# Refining a minibinder against a fungal glyoxalase-family protein

The surface this binder covers centers on exposed β-strands, flanked by a helix and several loops. It belongs to a glyoxalase/bleomycin resistance protein/dihydroxybiphenyl dioxygenase from Agaricomycetes. All structures and outcomes here come from computational prediction and have not been tested experimentally.

Target sequence: MTYYETNPKRRAFLGHLSFGVRDMSISKPFYIAIFEPFGIGLVYDDGVGGCTGYGVGDWEWINLFRVKPLSNSSPASGGESAQREELERLGSGRGTHIAFNAPSREAVDGFYKAALENGGRGDGAPGVRKDVHKNYYACYVYDPDGHRLEAVYQESVKQ

Starting binder: SKYLAPIFILNAAEKPSKEAMAEYRKLMLRIFGGELTLDQIYEEMRKFEERFPGIVLEMIIVEVEDH

Computed backbone of the complex, before any changes:
């Protein structure tokens, strides 16, 4: 029995994502810009470049955390080396990317334009992805740290 | 070049409390700051879930492409 089968009041299976960025001074303007067409904005900022959060009002759906260099950190517990080894053992999420549900085709277009203007790299211009579905309008970019992102608008089925 | 990086997922049936989010951010700062081994990350995630029932933490590993 899946988690969603046991939690009937849940509105979505994905509530909040956190991932690492190397330089918040680059990532913060990038994510502000790509989310603006969605009506998503900065809702949390620790003020020191360690953490920013994106959402609406009190809802925080995306957090970015600065990945700090460990060159001067304590060698205690072998944390840095052991952590790297375990991540490699778990394998890669090859082909994995973060997908955002856009409110419109125009939001997908705006996402792509903002990404290219703010330090991202294109990986698929906005368009219908017929190999997925005729109602599937999407684009793909890389963020400044190499995370692959998708913005997608899927036309709703009429009820 | 490509490298492996974690993404963390917080799932909850209701909006997490401000306290839960503050503690979550503290944990994430330690993790992304390189302070914990992988075993310690799993243990701290388990402790977090015990303290805040109704929240589930997950870690997935993704391949990222460095420019």

The 67-residue binder has two strands with two helices between them. Its first strand pairs with target H16 and S18, and its first helix lies over target F65. Its second helix meets the target helix around E86, and its second strand reaches target G146. Each mutant is built on and compared with the baseline, the best design so far.

## Mutant 1: A13L + L29T

This pair scores level with the baseline and is not kept. Binder loop position 13 only grazes the target with either side chain. In the first helix, L29 rests on target G50 and F65, whereas the smaller T29 hardly reaches F65. That loss may be cheap, or offset by a new salt bridge from binder E63 to target R84.

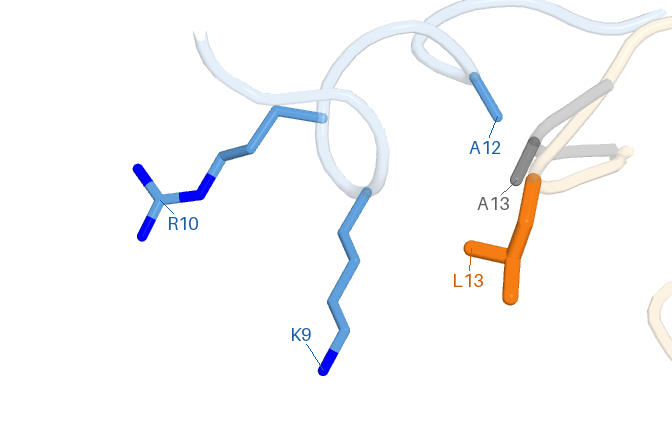
A13L near target K9, R10 and A12, with the old side chain gray, the new one orange and target residues blue. These views use one predicted model apiece and draw its polar contacts as dashes; the discussion ignores those that don't recur across predictions.

## Mutant 2: N11E + A13P

Computed binding goes up, and this mutant becomes the baseline. Binder position 11, on the first strand, trades a faint touch on target L14 and G15 for one on F13, while P13 has no stable contact. Proline may stiffen the loop, but the contacts do not explain the gain.

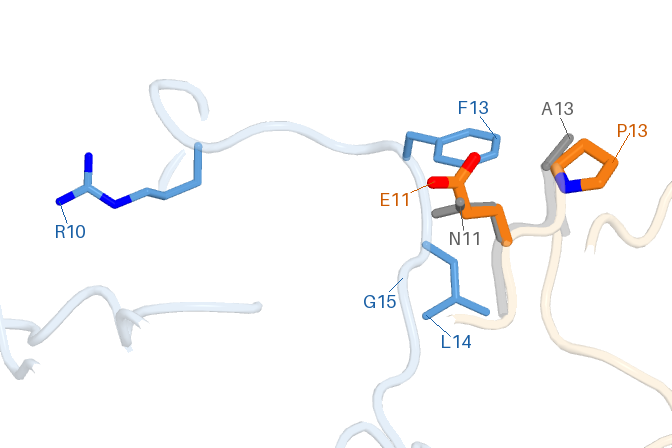
N11E and A13P with target R10, F13, L14 and G15.

## Mutant 3: Y3H + V62I

The calculation strongly disfavors this combination. On the binder's first strand, Y3 hydrogen-bonds to the backbone of target D145, which the shorter histidine only brushes. On the second strand, I62 settles against target T96, but binder E65 loses its hydrogen bond to target Y142. The lost bonds may contribute, though neither change is tested alone.

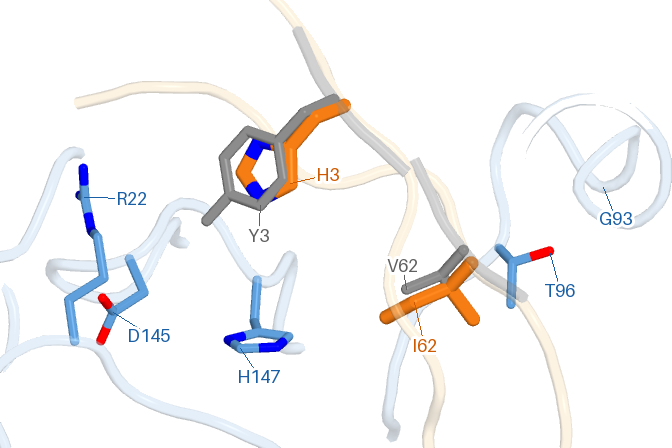
V62I and Y3H with target R22, G93, T96, D145 and H147.

## Mutant 4: Y3R + V62I

This mutant scores far below the baseline. Binder R3 preserves the hydrogen bond to target D145 but brings a positive charge near target R22, where repulsion is plausible. I62, like the valine, makes only glancing contact. Keeping the D145 bond is evidently not enough to rescue a mutant carrying V62I here.

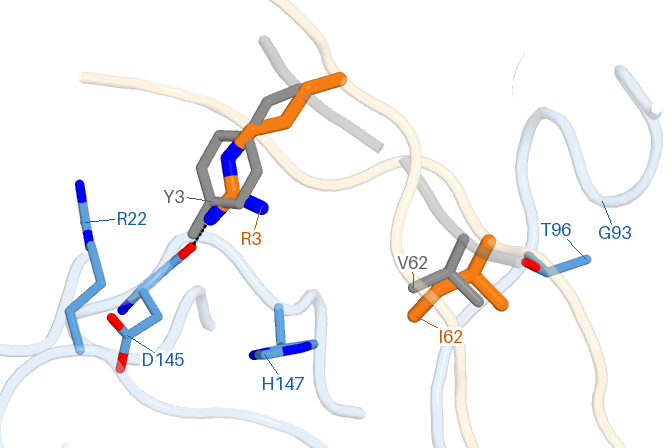
Y3R and V62I with target R22, G93, T96, D145 and H147.

## Mutant 5: L29M + I60L

The pair underperforms in silico. Binder M29 still lies against target F65 but gives up leucine's contact with G50, so the unbranched side chain may fit less snugly. Position 60, on the second strand, has no lasting target contact either way, and any effect there is probably on the binder's own fold.

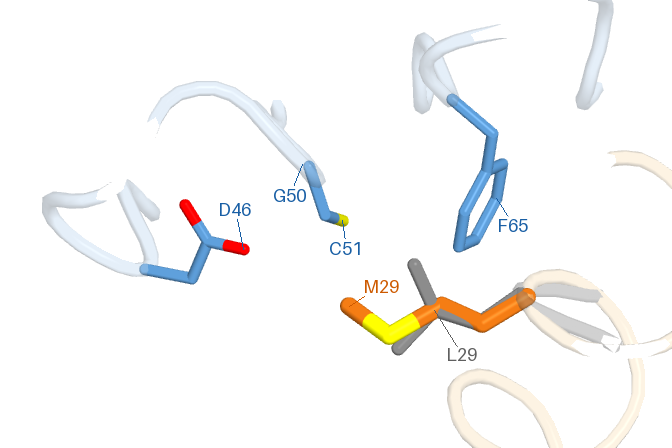
L29M with target D46, G50, C51 and F65.

## Mutant 6: Y3H + D39S + Y42R

These changes outperform the baseline in silico, and all three are carried forward. Binder H3 abandons the hydrogen bond to target D145, so that bond appears dispensable. In the second helix, position 39 stays off the target and position 42 still just skims target L90.

The gains lie on the second strand: binder V62 meets target T96, E63 forms a salt bridge with target R94, and E65 leans on target Y142. The effect may be indirect, and no single change can take the credit.

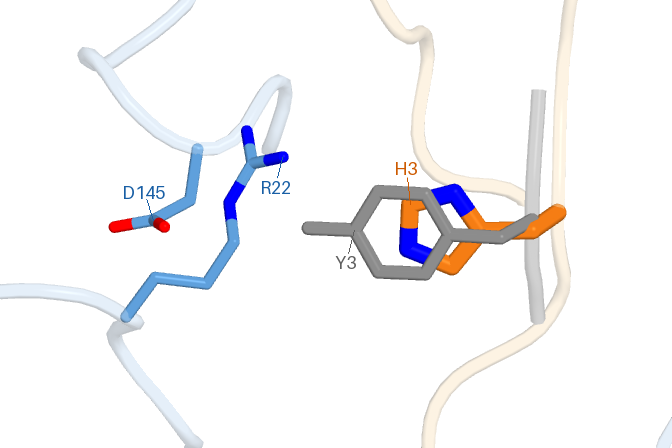
Y3H with target R22 and D145.

## Mutant 7: I60L + V62I

Computed binding goes down. Binder position 60 remains away from the target, while I62 loosens the contact that valine made with target T96. The salt bridge from binder E63 to target R94 also disappears. Both mutants carrying I60L have fallen short, perhaps because leucine suits a strand less well than β-branched isoleucine.

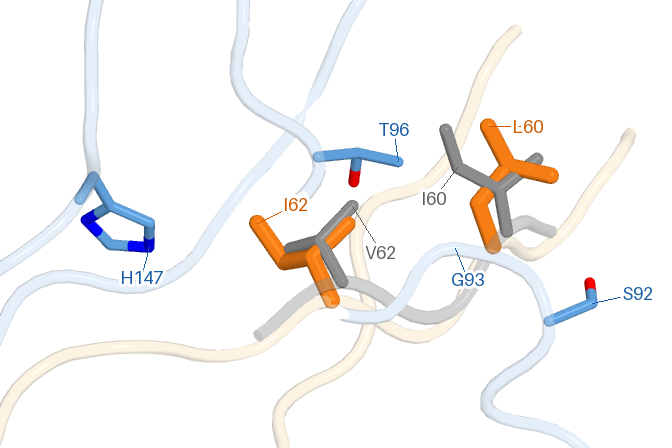
V62I and I60L with target S92, G93, T96 and H147.

## Mutant 8: L4F + M28Q + F32H

This mutant is heavily disfavored by the calculation. On the binder's first strand, F4 retains target L87 and E88 and adds G91. In the first helix, Q28 loses target S18, and H32 loses target G20 and V67 while keeping its backbone bond to K68. Placing two more polar side chains against target F65 is a likely cost, since burying them means stripping away their water.

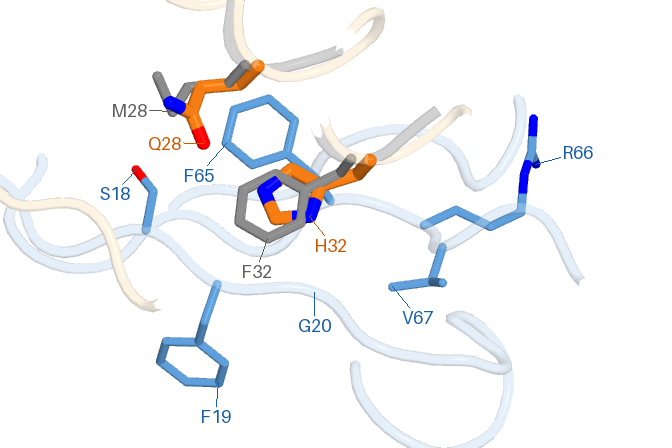
F32H and M28Q with target S18, F19, G20, F65, R66 and V67.

## Mutant 9: V62F + H67E

Computed binding drops sharply. Binder F62 no longer touches target T96. At the binder's tip, H67 lay against target R121 and hydrogen-bonded to it, but E67 makes no stable contact despite its complementary charge. The binder also shifts, pulling its L4 off target L87 and E88, possibly because the bulky ring cannot fit where valine did.

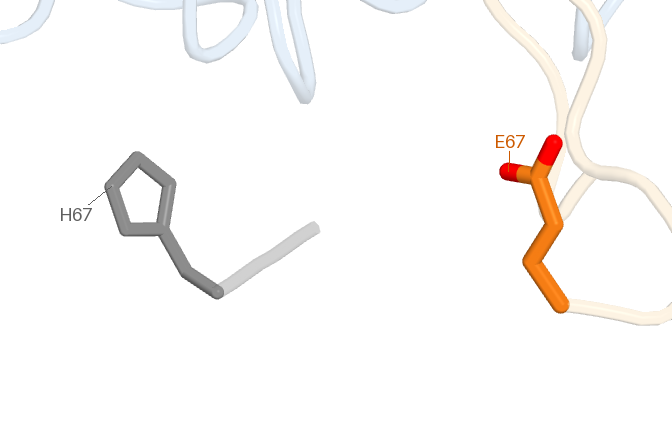
H67E, with the old binder laid onto the new pose and no target residue close enough to draw.

## Mutant 10: L4N + I61Q + E63M

The triple mutant scores well below the baseline. Binder N4 keeps target E88 but loses L87. On the second strand, Q61 still touches target L87 but loses the backbone bond to G93, and neutral M63 cannot form the salt bridge with target R94. Both nonpolar partners of target L87 have become amides, which probably suit it poorly.

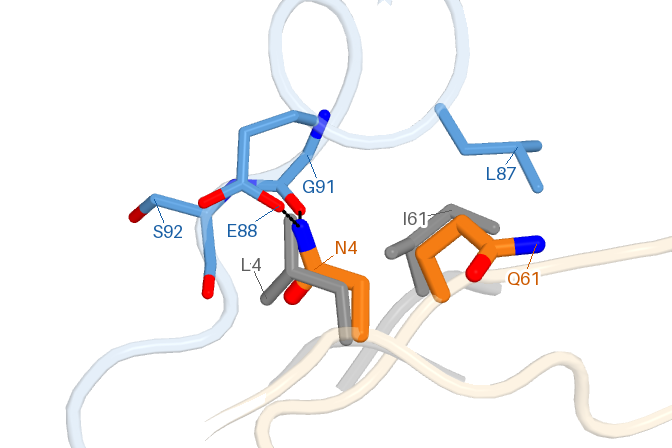
I61Q and L4N with target L87, E88, G91 and S92.

## Mutant 11: L10H + R25W

This pair underperforms by a wide margin in silico. Binder H10 preserves both the strand pairing and the packing with target H16. In the first helix, R25 lay along target Y44, C51 and F65 and formed a salt bridge with E60. Tryptophan keeps only the two aromatic neighbors. Losing the charge pair is a plausible cause, although H10 may share the blame.

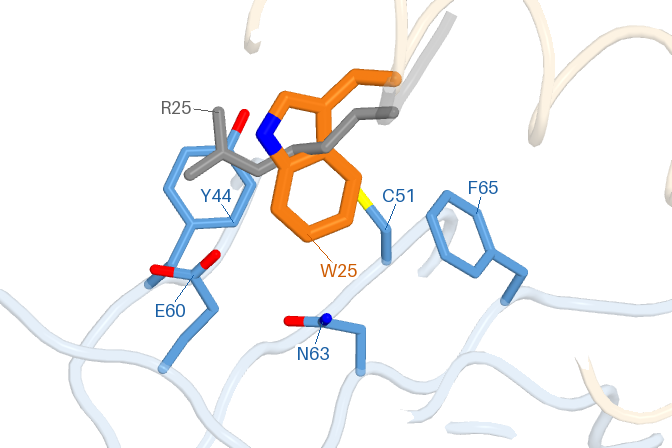
R25W with target Y44, C51, E60, N63 and F65.

## Mutant 12: V56K + V62I

The calculation favors this mutant, which becomes the baseline. Position 56, on the binder's second strand, has no stable target contact before or after. I62 leaves target T96 and only brushes G95 and H147. Elsewhere, binder P16 gains contact with target H16, and binder E65 with target G146. V62I also appeared in three unsuccessful mutants, so V56K or the combination may be responsible, for reasons the contacts leave unclear.

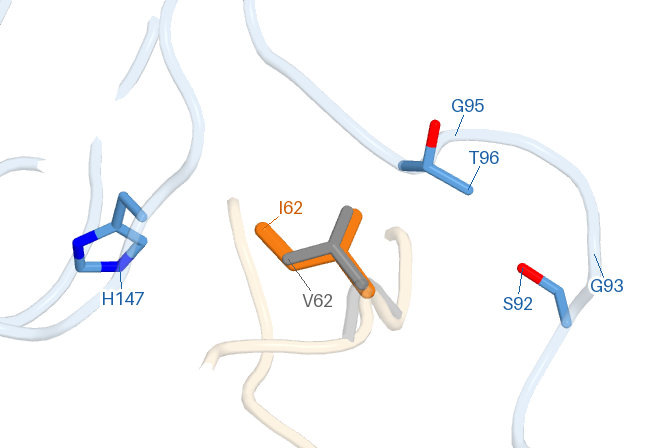
V62I with target S92, G93, G95, T96 and H147.

## Mutant 13: P16F + L38Y + I62V

This combination scores below the baseline. In the binder's loop, F16 touches target H16 as proline did. In the second helix, Y38 swaps leucine's contact with target E86 for Q83 and L87. V62 regains target T96, while binder L29 slips off target G50. The larger rings may disturb the fit, and restoring the T96 contact does not secure a gain.

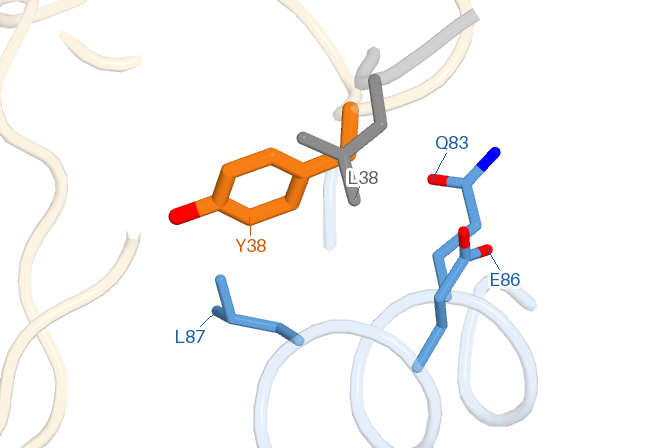
L38Y with target Q83, E86 and L87.

## Mutant 14: F8L + L38P

Computed binding is essentially unchanged, so the baseline stays. Binder position 8 pairs with target S18 through its backbone, which leucine supplies as well as phenylalanine does. P38 keeps target E86 and adds L90. Proline is often tolerated near the start of a helix, which may explain why it is accepted here.

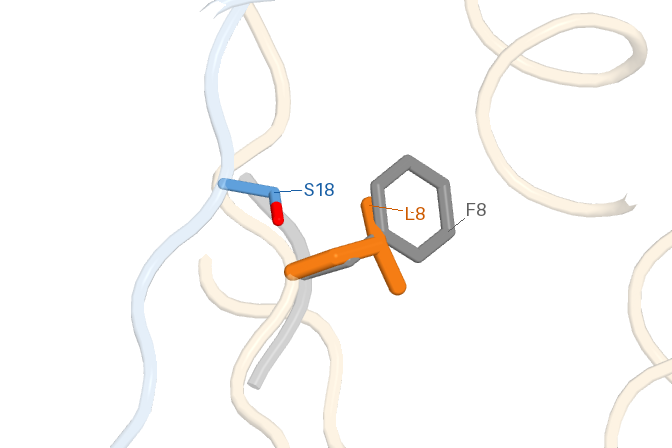
F8L with target S18.

## Mutant 15: P16Q + G33D + I61H

The calculation strongly disfavors these changes. In the baseline, binder P16 touches target H16, I61 rests on target G91, and G33, ending the first helix, grazes target R66 and K68. Aspartate might seem a match for those positive residues, but the mutant cannot be placed reliably, so its contacts are unknown. Replacing glycine or proline may upset the backbone's shape.

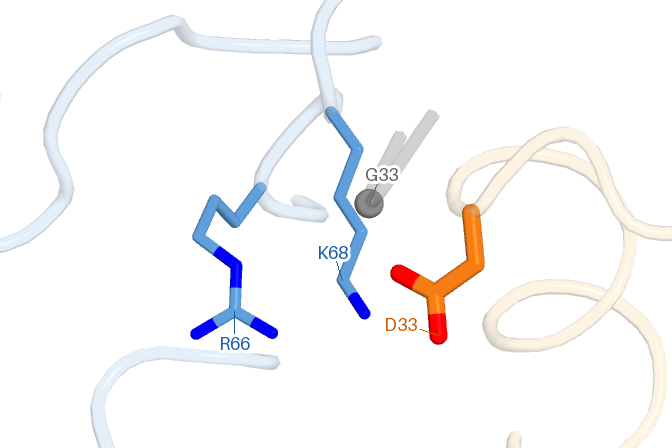
G33D with target R66 and K68.

## Mutant 16: F32V + V64T

This mutant falls far below the baseline in silico, and its position on the target is uncertain. Binder F32 had covered target F19, G20, F65 and V67, an area valine is probably too small to span. On the second strand, threonine puts a hydroxyl where V64 nestled against target G146 and H147. Either change could be responsible.

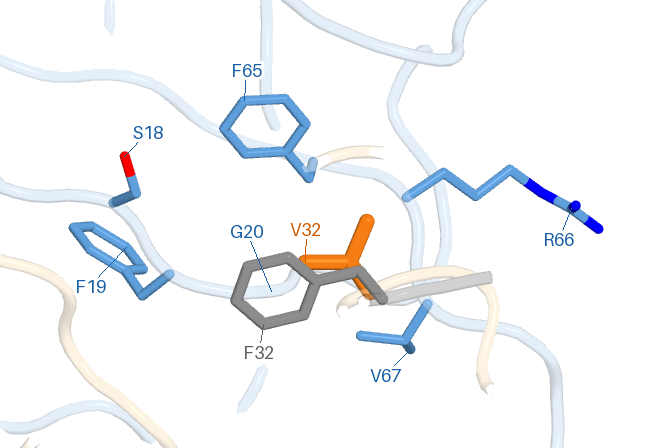
F32V laid onto the earlier design's pose, with target S18, F19, G20, F65, R66 and V67.

## Mutant 17: I7L + Y24A

Computed binding goes down steeply. On the binder's first strand, L7 turns a light touch into packing against target L17, F19 and I98. In the first helix, however, alanine removes the ring and hydroxyl with which Y24 covered and hydrogen-bonded to target S18. That loss may outweigh the added packing.

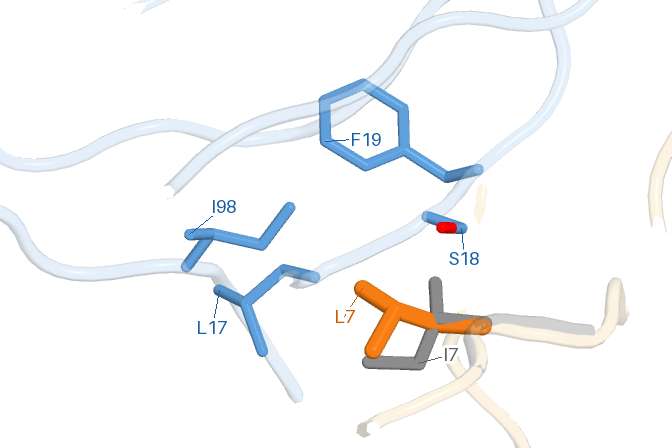
I7L with target L17, S18, F19 and I98.

## The resulting design

The best design is mutant 12, which carries Y3H + N11E + A13P + D39S + Y42R + V56K + V62I. It scores far above the starting binder, and its interface is predicted with confidence.

Final binder: SKHLAPIFILEAPEKPSKEAMAEYRKLMLRIFGGELTLSQIREEMRKFEERFPGIKLEMIIIEVEDH

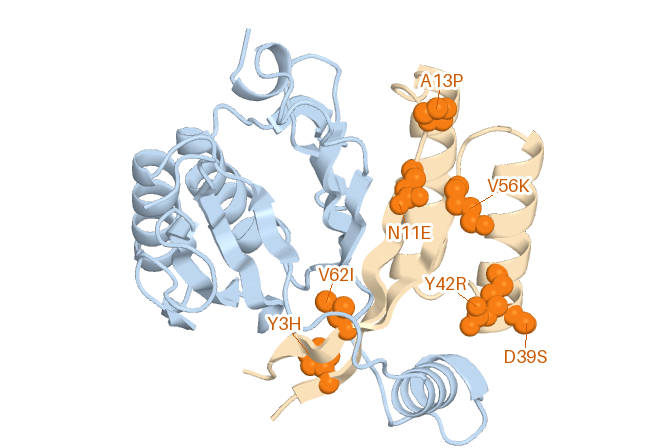
The final complex, with the target pale blue, the binder pale orange and side chains that differ from the start as orange spheres.

## What this target wants from a binder

The predictions favor a strand that pairs with target H16 and S18 through the backbone of binder positions 10 and 8, with either phenylalanine or leucine at 8. Beside it, they favor a helix presenting nonpolar M28, L29 and a large aromatic F32 around target F65. That helix also supplies Y24 to hydrogen-bond with target S18, and R25, whose long, positive side chain crosses target Y44 to reach E60.

At the edges, the favored design keeps nonpolar side chains at binder L4, I61 and V64, against target L87, G91 and G146 respectively. Binder K15 pairs with target D58, and binder E65 bonds to the backbone of target G146.

The calculation disfavors mutants that shrink binder Y24 or F32, remove the charge at 25, put polar groups on the nonpolar contacts, or place a bulky ring at 62. Because the changes came in groups, each of these lessons is an inference. The retained changes all sit at positions with little or no final target contact, so the predictions favor preserving the central contacts while varying the residues around them.